# Nanobody variants against the toxin CcdB

Target, CcdB from Gammaproteobacteria: MQYHAYRNGSNSKEYPYLIDVQSDLIDLLETRMVIPLVPLAYAQHQVPVRISPIIDIEGDSFILMTSEMASVPLSILKEQICSVENQRQVIKDAVDFLFDGF

Starting nanobody: QVQLVESGGGMVQPGGSLRLSCAASGFNFKYSAMSWVRRAPGKGPEWVSTIDDDGTETDYADSVKGRFTISRDNAKNTLYLQMNSLKPEDTALYYCAKPTWFDRRIPAYWGQGTQVTVSS

A model of the two together, with the target as the first chain:
């Protein structure tokens, strides 16, 4: 589901969460486009703020690794954690910057 | 920048042993899963083994199970591969790899590799 966070079962410490950024109107695929989150404590220095903004999940801060966006099978998106729709504009701005440069 | 430097390769007779090392820098090693991948002459890359960040979960290709042991020392930022009971088909260039975030068997970064040759 778009703008929802999912637990990453395959690498839960370095990349604990995945953000689904694919439109829910595009539902014929067996995959979804997601962006991994890295805990802020793991990579504080030298992170570009615009393409890699900070996202809050359950009181903790993470870096949205927008340039590491990838397609994953639906089977990976089993554990939905929460909605991040309240941070939609931050995520959308990072994605627009990745593709359009502004 | 991610840097991975493999060492410990060499020539060994069948049934022998080698221990490979990989010095890692440019990323937070202790929070990253790590893998070994090999490329035999004339063949494509083959995943060998993966270890999680704290060393508690390991996985191996069927061709090496029971013979190879992956390990890590997070204090030294070093990944290891202990190779026992080596066979001629283990001859390959061995790469230390930082895997992709979505599949621990797929390398995102790798070093120059270290050559292992098993021959009579």
């Amino acid at each position: 589901m778009q703008y929802h966070a999912y637990r990453n079962g395959s690498n839960s410490k370095e990349y604990p969460y995945l953000i689904d950024v694919q439109s829910d109107l595009i539902d014929l695929l067996e995959t979804r486009m997601v962006i991994p989150l890295v805990p802020l404590a793991y990579a504080q220095h030298q992170v570009p703020v615009r393409i890699s903004p900070i996202i809050d999940i359950e009181g903790d801060s993470f870096i949205l690794m927008t340039s590491e966006m990838a397609s994953v099978p639906l089977s990976i998106l089993k554990e939905q954690i929460c909605s991040v729709e309240n941070q939609r504009q931050v995520i959308k701005d990072a994605v627009d910057f990745l593709f359009d440069g502004f | 920048q991610v840097q991975l430097v493999e060492s410990g390769g060499g020539m060994v007779q069948p049934g022998g042993s080698l221990r490979l090392s990989c010095a890692a820098s440019g990323f937070n090693f202790k929070y990253s899963a790590m893998s070994w991948v090999r490329r035999a002459p004339g063949k494509g890359p083959e995943w060998v083994s993966t270890i999680d960040d704290d060393g508690t979960e390991t996985d191996y290709a069927d061709s090496v199970k029971g013979r190879f042991t992956i390990s890590r020392d997070n204090a030294k930022n070093t990944l290891y591969l202990q190779m026992n009971s080596l066979k001629p088909e283990d001859t390959a260039l061995y790469y230390c790899a930082k895997p992709t975030w979505f599949d621990r068997r797929i390398p995102a970064y790798w070093g120059q590799g270290t050559q292992v040759t098993v021959s009579s």

The site on CcdB combines a polar loop from Asn8 to Tyr15, a hydrophobic strand surface (Leu18, Val34, Pro36, Ala70, Val72) bordered by Glu68, and Tyr42 on a helix. Numbering is sequential along each chain and follows no antibody scheme.

All structures here are computed, as is every verdict on whether a mutation helps, harms or preserves binding; nothing is measured. Each candidate is compared with the parent sequence, the best design up to that point.

## 1. Tyr31 to Gln

The binder's Tyr31, in CDR1, rests against target Tyr42. Replacing it with Gln is predicted to weaken binding, so Tyr31 stays. The candidate has no reliable pose, leaving the loss of aromatic packing a tentative explanation.

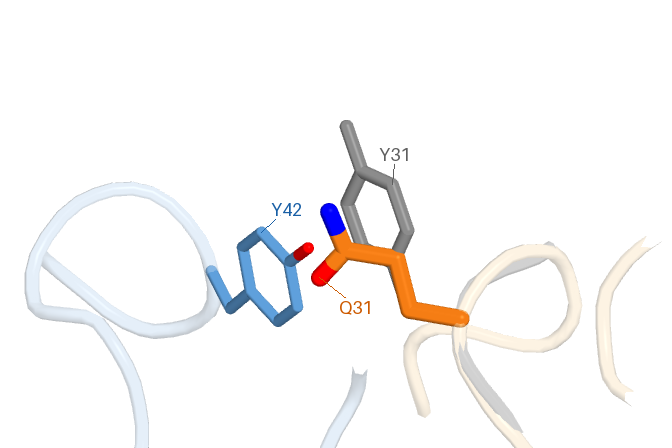
Tyr31 to Gln, laid onto the parent's pose, with the old side chain gray, the new one orange and target Tyr42 blue. Only one of the repeated predictions is pictured each time, with dashes for its possible hydrogen bonds; the text follows the consensus of the predictions, so the two can differ.

## 2. Ser32 to Tyr

Ser32 in CDR1 only grazes target Glu14. With Tyr, predicted binding is about the same, and the mutation is not kept. The ring lies against target Glu14 and Tyr15, and the backbone of binder Ala33 hydrogen-bonds to Glu14, but binder Lys98 loses its salt bridge to that glutamate. Gains and losses may cancel.

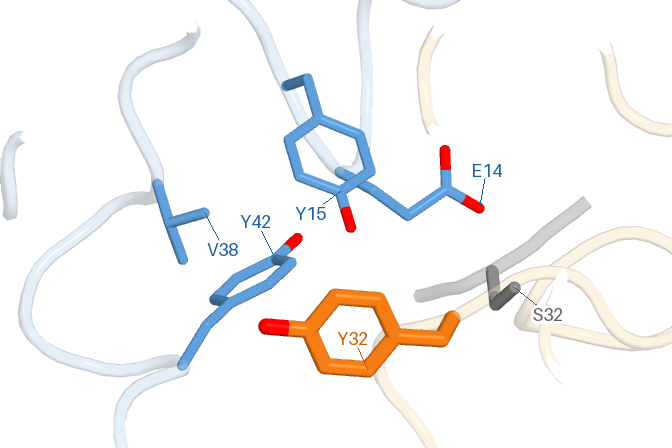
Ser32 to Tyr, with target Glu14, Tyr15, Val38 and Tyr42.

## 3. Ser32 to Asn

The same serine, at the edge of target Glu14, becomes a somewhat larger amide. By the model, this candidate is less likely to bind, and it is set aside. It cannot be placed on the target with confidence, so contacts do not explain the decline.

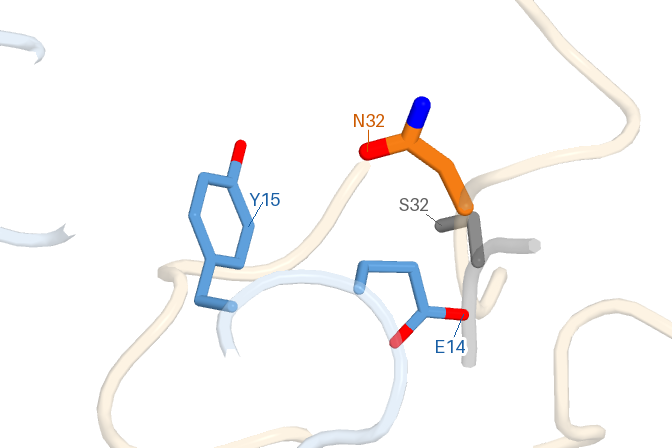
Ser32 to Asn, beside target Glu14 and Tyr15.

## 4. Trp101 to Thr

Trp101 in CDR3 covers target Tyr15, Leu18, Val34, Pro36, Ala70 and Val72, and hydrogen-bonds to the Glu68 backbone. The mutation to Thr is predicted to weaken binding and is dropped. No dependable pose emerges. Threonine is probably too short to fill the hydrophobic surface that the indole occupies.

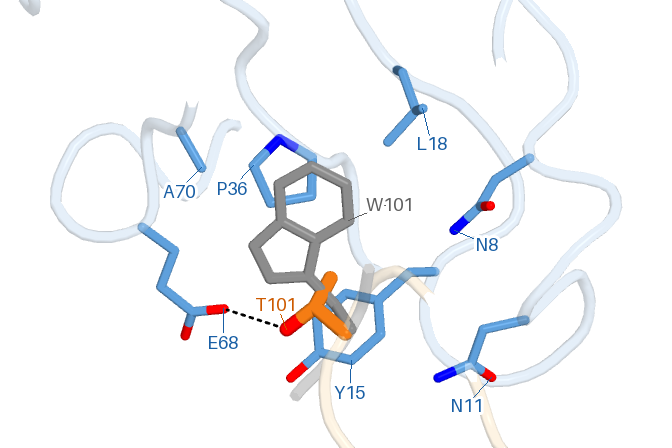
Trp101 to Thr, among target residues including Tyr15, Leu18, Pro36 and Ala70.

## 5. Asp53 to Ser

Asp53 in CDR2 lies against target Lys13 and forms a salt bridge with it. Ser leaves the nanobody about as likely to bind, by the model, and the parent sequence stands. The serine hardly reaches Lys13, but binder Asp52 picks up a salt bridge to it, which may compensate.

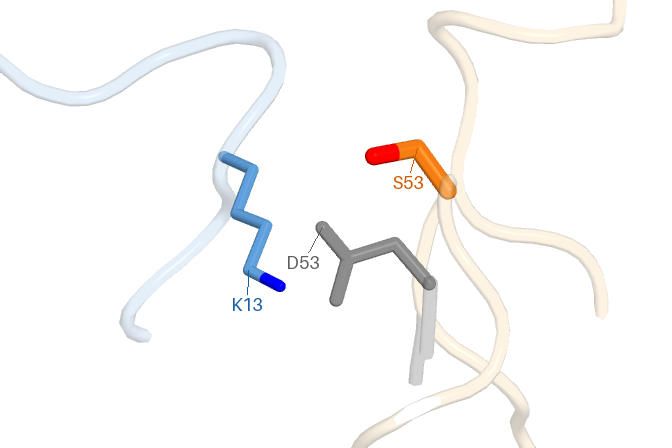
Asp53 to Ser, next to target Lys13.

## 6. Trp101 to Tyr

This candidate puts a phenol in place of the CDR3 indole that spans target Tyr15 and the hydrophobic strands. The mutation is predicted to strengthen binding, and Tyr101 enters the parent sequence.

Tyr101 contacts target Tyr15, Leu18, Pro36 and Glu68, keeps the hydrogen bond to the Glu68 backbone, and bonds to Asn8 through its own backbone. Binder Phe102 now reaches target Val72, and binder Tyr31 meets target Glu14. The smaller ring may let the surrounding loops settle more closely.

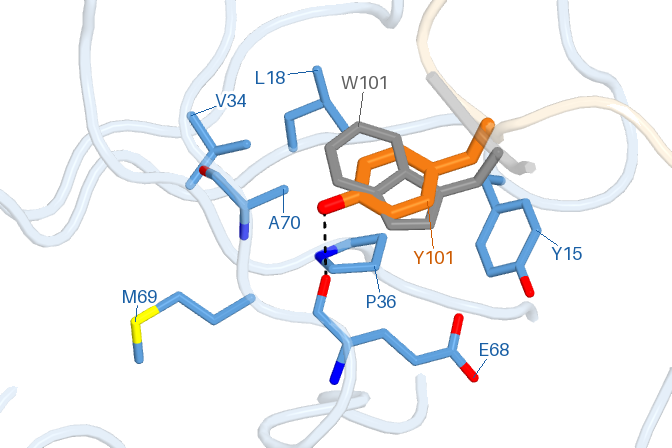
Trp101 to Tyr, with target Tyr15, Leu18, Val34, Pro36 and Glu68 through Ala70.

## 7. Tyr101 to Phe

Binder Tyr101 sits among target Tyr15, Leu18 and Pro36 and hydrogen-bonds to the Glu68 backbone. Removing its hydroxyl leaves predicted binding essentially unchanged, so Tyr is retained.

Phe loses the Glu68 bond but adds contact with target Val34, Ala70 and Val72. Elsewhere, binder Asn28 meets target Gln44 and binder Lys98 bonds to target Tyr15, while binder Tyr31 and Arg104 lose contacts with target Glu14 and Ser10, respectively. The ring appears to matter more than its hydroxyl.

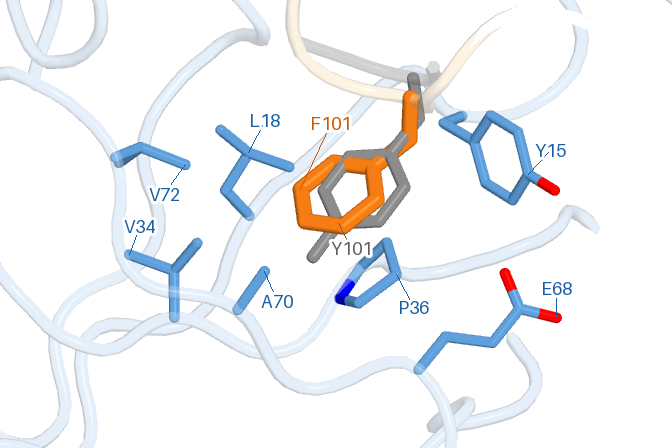
Tyr101 to Phe, with target Tyr15, Leu18, Val34, Pro36, Glu68, Ala70 and Val72.

## 8. Arg104 to Gln

Arg104 in CDR3 donates a hydrogen bond to the backbone of target Ser10. The model finds the Gln candidate about equally likely to bind, and Arg remains. Gln merely brushes target Ser10 and Asn11, suggesting that the bond contributes little, as is common where water can substitute.

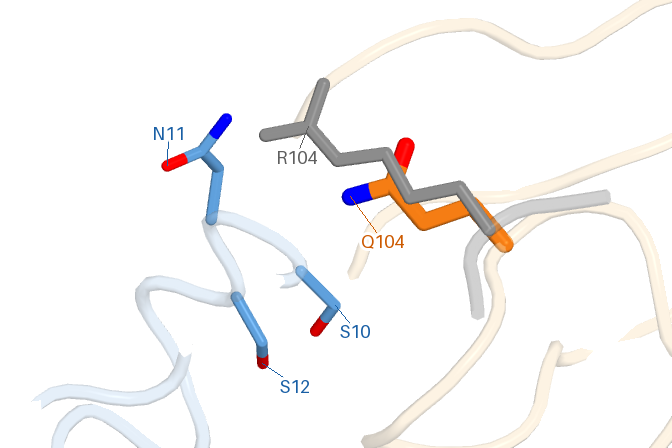
Arg104 to Gln, near target Ser10, Asn11 and Ser12.

## 9. Lys98 to Val

Lys98 in CDR3 forms a salt bridge with target Glu14. Weaker binding is predicted with Val, and the lysine is kept. Valine makes no lasting contact with the target. Binder Tyr31 also loses its packing against Glu14, although binder Asn28 gains contact with target Gln44. Removing the glutamate's charged partner without replacement is the likely cost.

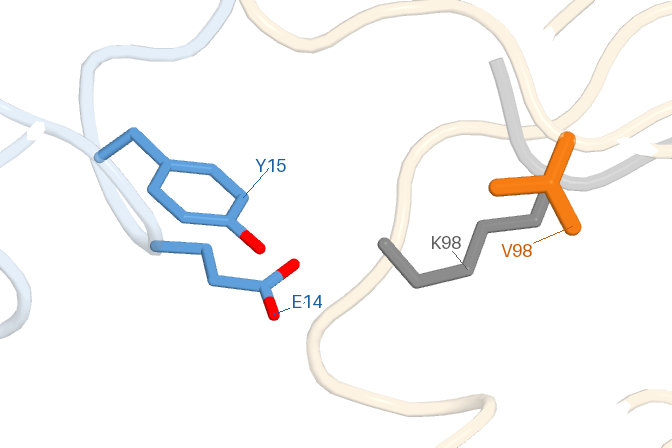
Lys98 to Val, with target Glu14 and Tyr15.

## 10. Tyr31 to Asn

Binder Tyr31 now touches target Glu14 and Tyr42, and shares a backbone-to-backbone hydrogen bond with Glu14. Asn is predicted to preserve binding and is not adopted. It retains only the Tyr42 contact, so the ring seems dispensable in this background. The contacts do not show why Gln fares differently in candidate 1, which has another parent sequence.

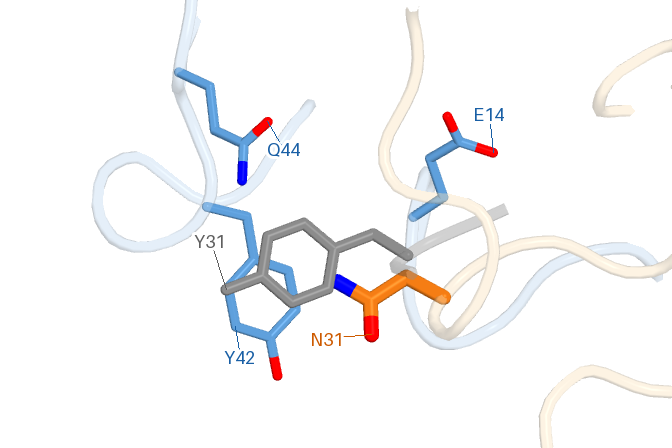
Tyr31 to Asn, with target Glu14, Tyr42 and Gln44.

## 11. Tyr101 to Glu

A carboxylate replaces the CDR3 ring that lies against target Tyr15, Leu18, Pro36 and Glu68. The candidate is far less likely to bind, by the model, and is discarded. Its position on the target is unresolved. Glu probably both forfeits the ring's packing and brings a charge to a largely nonpolar surface, where shedding water is costly.

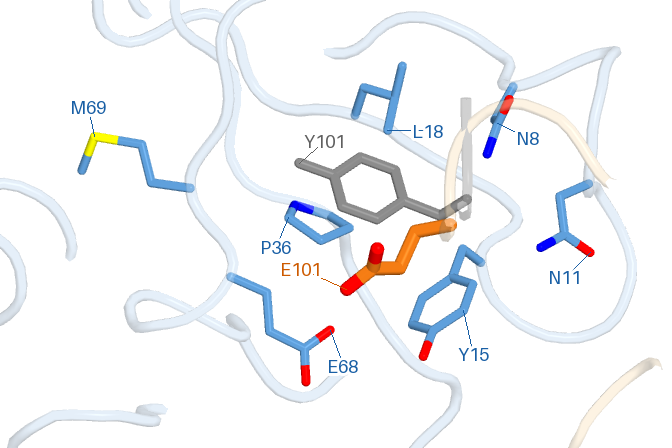
Tyr101 to Glu, among target residues including Tyr15, Leu18, Pro36 and Glu68.

## 12. Ala33 to Asp

Ala33 in CDR1 has no consistent contact with the target. Asp makes the nanobody more likely to bind, by the model, and is carried forward with Tyr101.

The aspartate only skims target Ser12, while binder Tyr31 loses its packing against target Glu14 and binder Arg104 its bond to target Ser10. These contacts do not account for the gain. Longer-range attraction to target Lys13 is possible but unconfirmed.

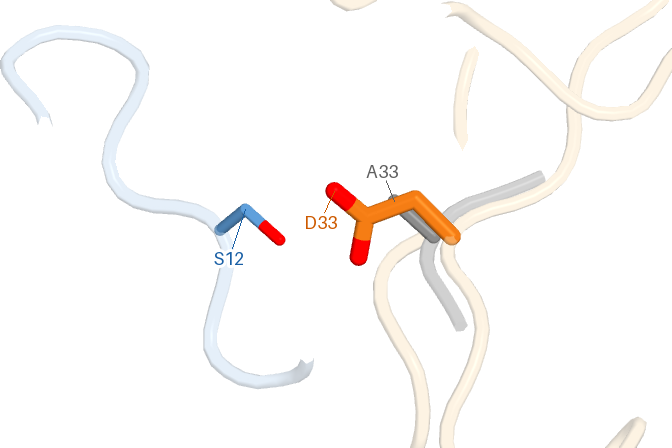
Ala33 to Asp, beside target Ser12.

## 13. Tyr101 to Val

Besides its packing against target Tyr15, Leu18, Pro36 and Glu68, binder Tyr101 now hydrogen-bonds to target Asn8, Ser10, Glu68 and Ala70. Val is predicted to weaken binding greatly, so Tyr stays. The model settles on no convincing pose. Hydrophobicity alone seems insufficient, since valine, like the similarly shaped threonine, lacks a ring's reach and flat face.

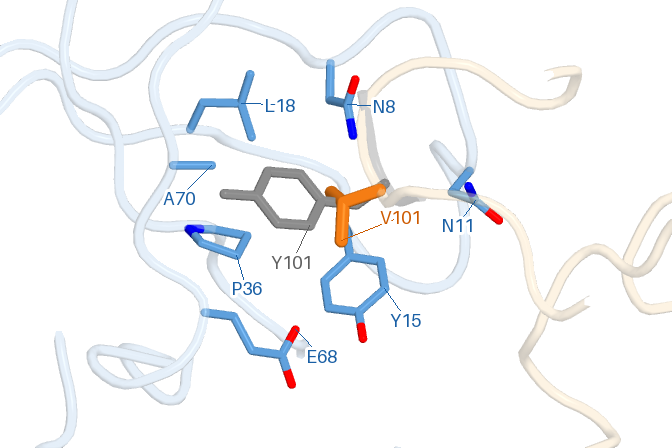
Tyr101 to Val, among target residues including Asn8, Tyr15, Leu18, Pro36 and Glu68.

## 14. Ser32 to Arg

Binder Ser32, still in marginal contact with target Glu14, becomes long and positively charged. By the model, the result is less likely to bind, and the parent sequence is unchanged.

Arg lies against target Glu14, forms a salt bridge with it and hydrogen-bonds to target Tyr15. However, binder Lys98 loses its own bridge to Glu14, and binder Asn28 loses a hydrogen bond to the target Tyr42 backbone. The arginine apparently just trades one charge pair for another while disturbing CDR1.

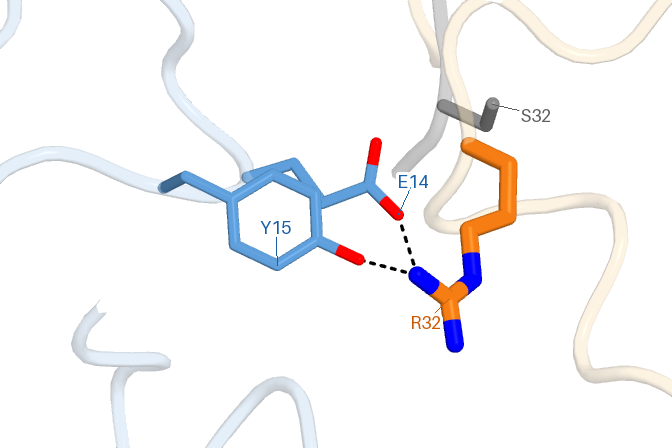
Ser32 to Arg, with target Glu14 and Tyr15.

## 15. Asp53 to Trp

Binder Asp53 touches target Lys13 and pairs with its charge. Trp here is predicted to strengthen binding, and it joins Asp33 and Tyr101 in the parent sequence.

The indole rests on Lys13, which loses its salt bridges to both Asp53 and Asp54 of the binder. Binder Tyr31 gains packing against target Lys13 and Glu14, plus a backbone hydrogen bond with Glu14. Lysine's hydrocarbon stem and cationic tip both suit an aromatic face. Since Ser at this position is neutral, the benefit probably comes from added packing rather than removal of the acid.

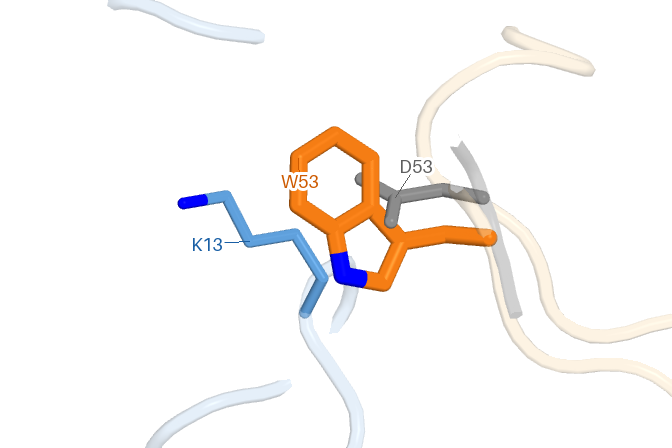
Asp53 to Trp, next to target Lys13.

## 16. Tyr31 to Asn

With Trp53 in the binder, Tyr31 contacts target Lys13, Glu14 and Tyr42. The Asn candidate is less likely to bind, by the model, and Tyr31 is retained. Asn keeps the Lys13 and Tyr42 contacts and the backbone bond to Glu14, but loses the packing against Glu14. That packing is also lost in the neutral candidate 10, so contacts alone do not explain the difference. The ring may matter more once Asp33 and Trp53 are present.

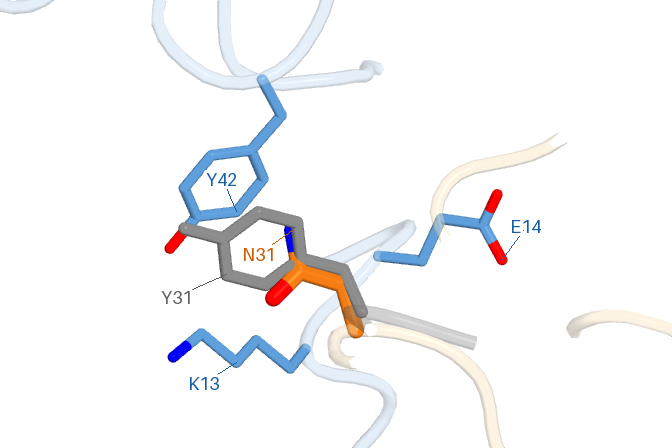
Tyr31 to Asn, with target Lys13, Glu14 and Tyr42.

## The best design and what CcdB wants

The best design carries Ala33 to Asp, Asp53 to Trp and Trp101 to Tyr. By the model, it is far more likely to bind than the starting nanobody, and its interface is predicted with confidence.

Its sequence: QVQLVESGGGMVQPGGSLRLSCAASGFNFKYSDMSWVRRAPGKGPEWVSTIDWDGTETDYADSVKGRFTISRDNAKNTLYLQMNSLKPEDTALYYCAKPTYFDRRIPAYWGQGTQVTVSS

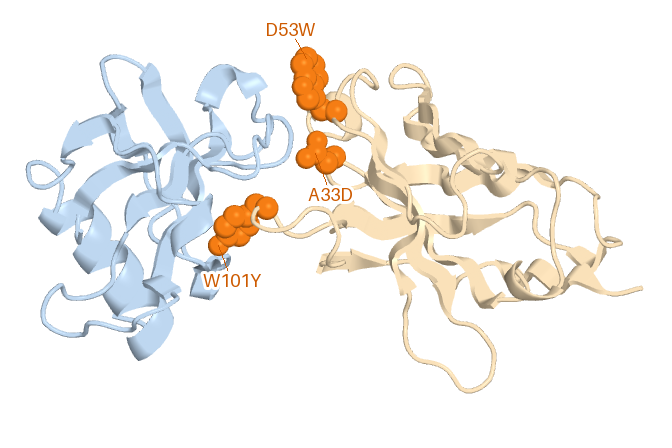
The whole complex, with CcdB pale blue, the nanobody pale orange and the side chains that differ from the start as orange spheres.

Above all, the predictions favor an aromatic ring at binder position 101, against target Tyr15, Leu18 and Pro36. Tyr outranks Trp, and Phe does about as well as Tyr. Binder Phe102 covers target Ala70 and Val72, and binder Asn28 meets target Tyr42 and Gln44, though neither is varied here.

Around target Lys13 and Glu14, the predictions favor a binder with Trp53 against the lysine, Lys98 paired with the glutamate, and Tyr31 touching both as well as target Tyr42. They also prefer Asp to Ala at binder position 33, for unclear reasons, and accept Ser or Tyr at 32 and Arg or Gln at 104.

They disfavor short or acidic side chains at binder position 101, Val at 98, Asn or Arg at 32 and, in some backgrounds, an amide at 31. A mutation tolerated in one parent sequence therefore needs checking again once its neighbors change.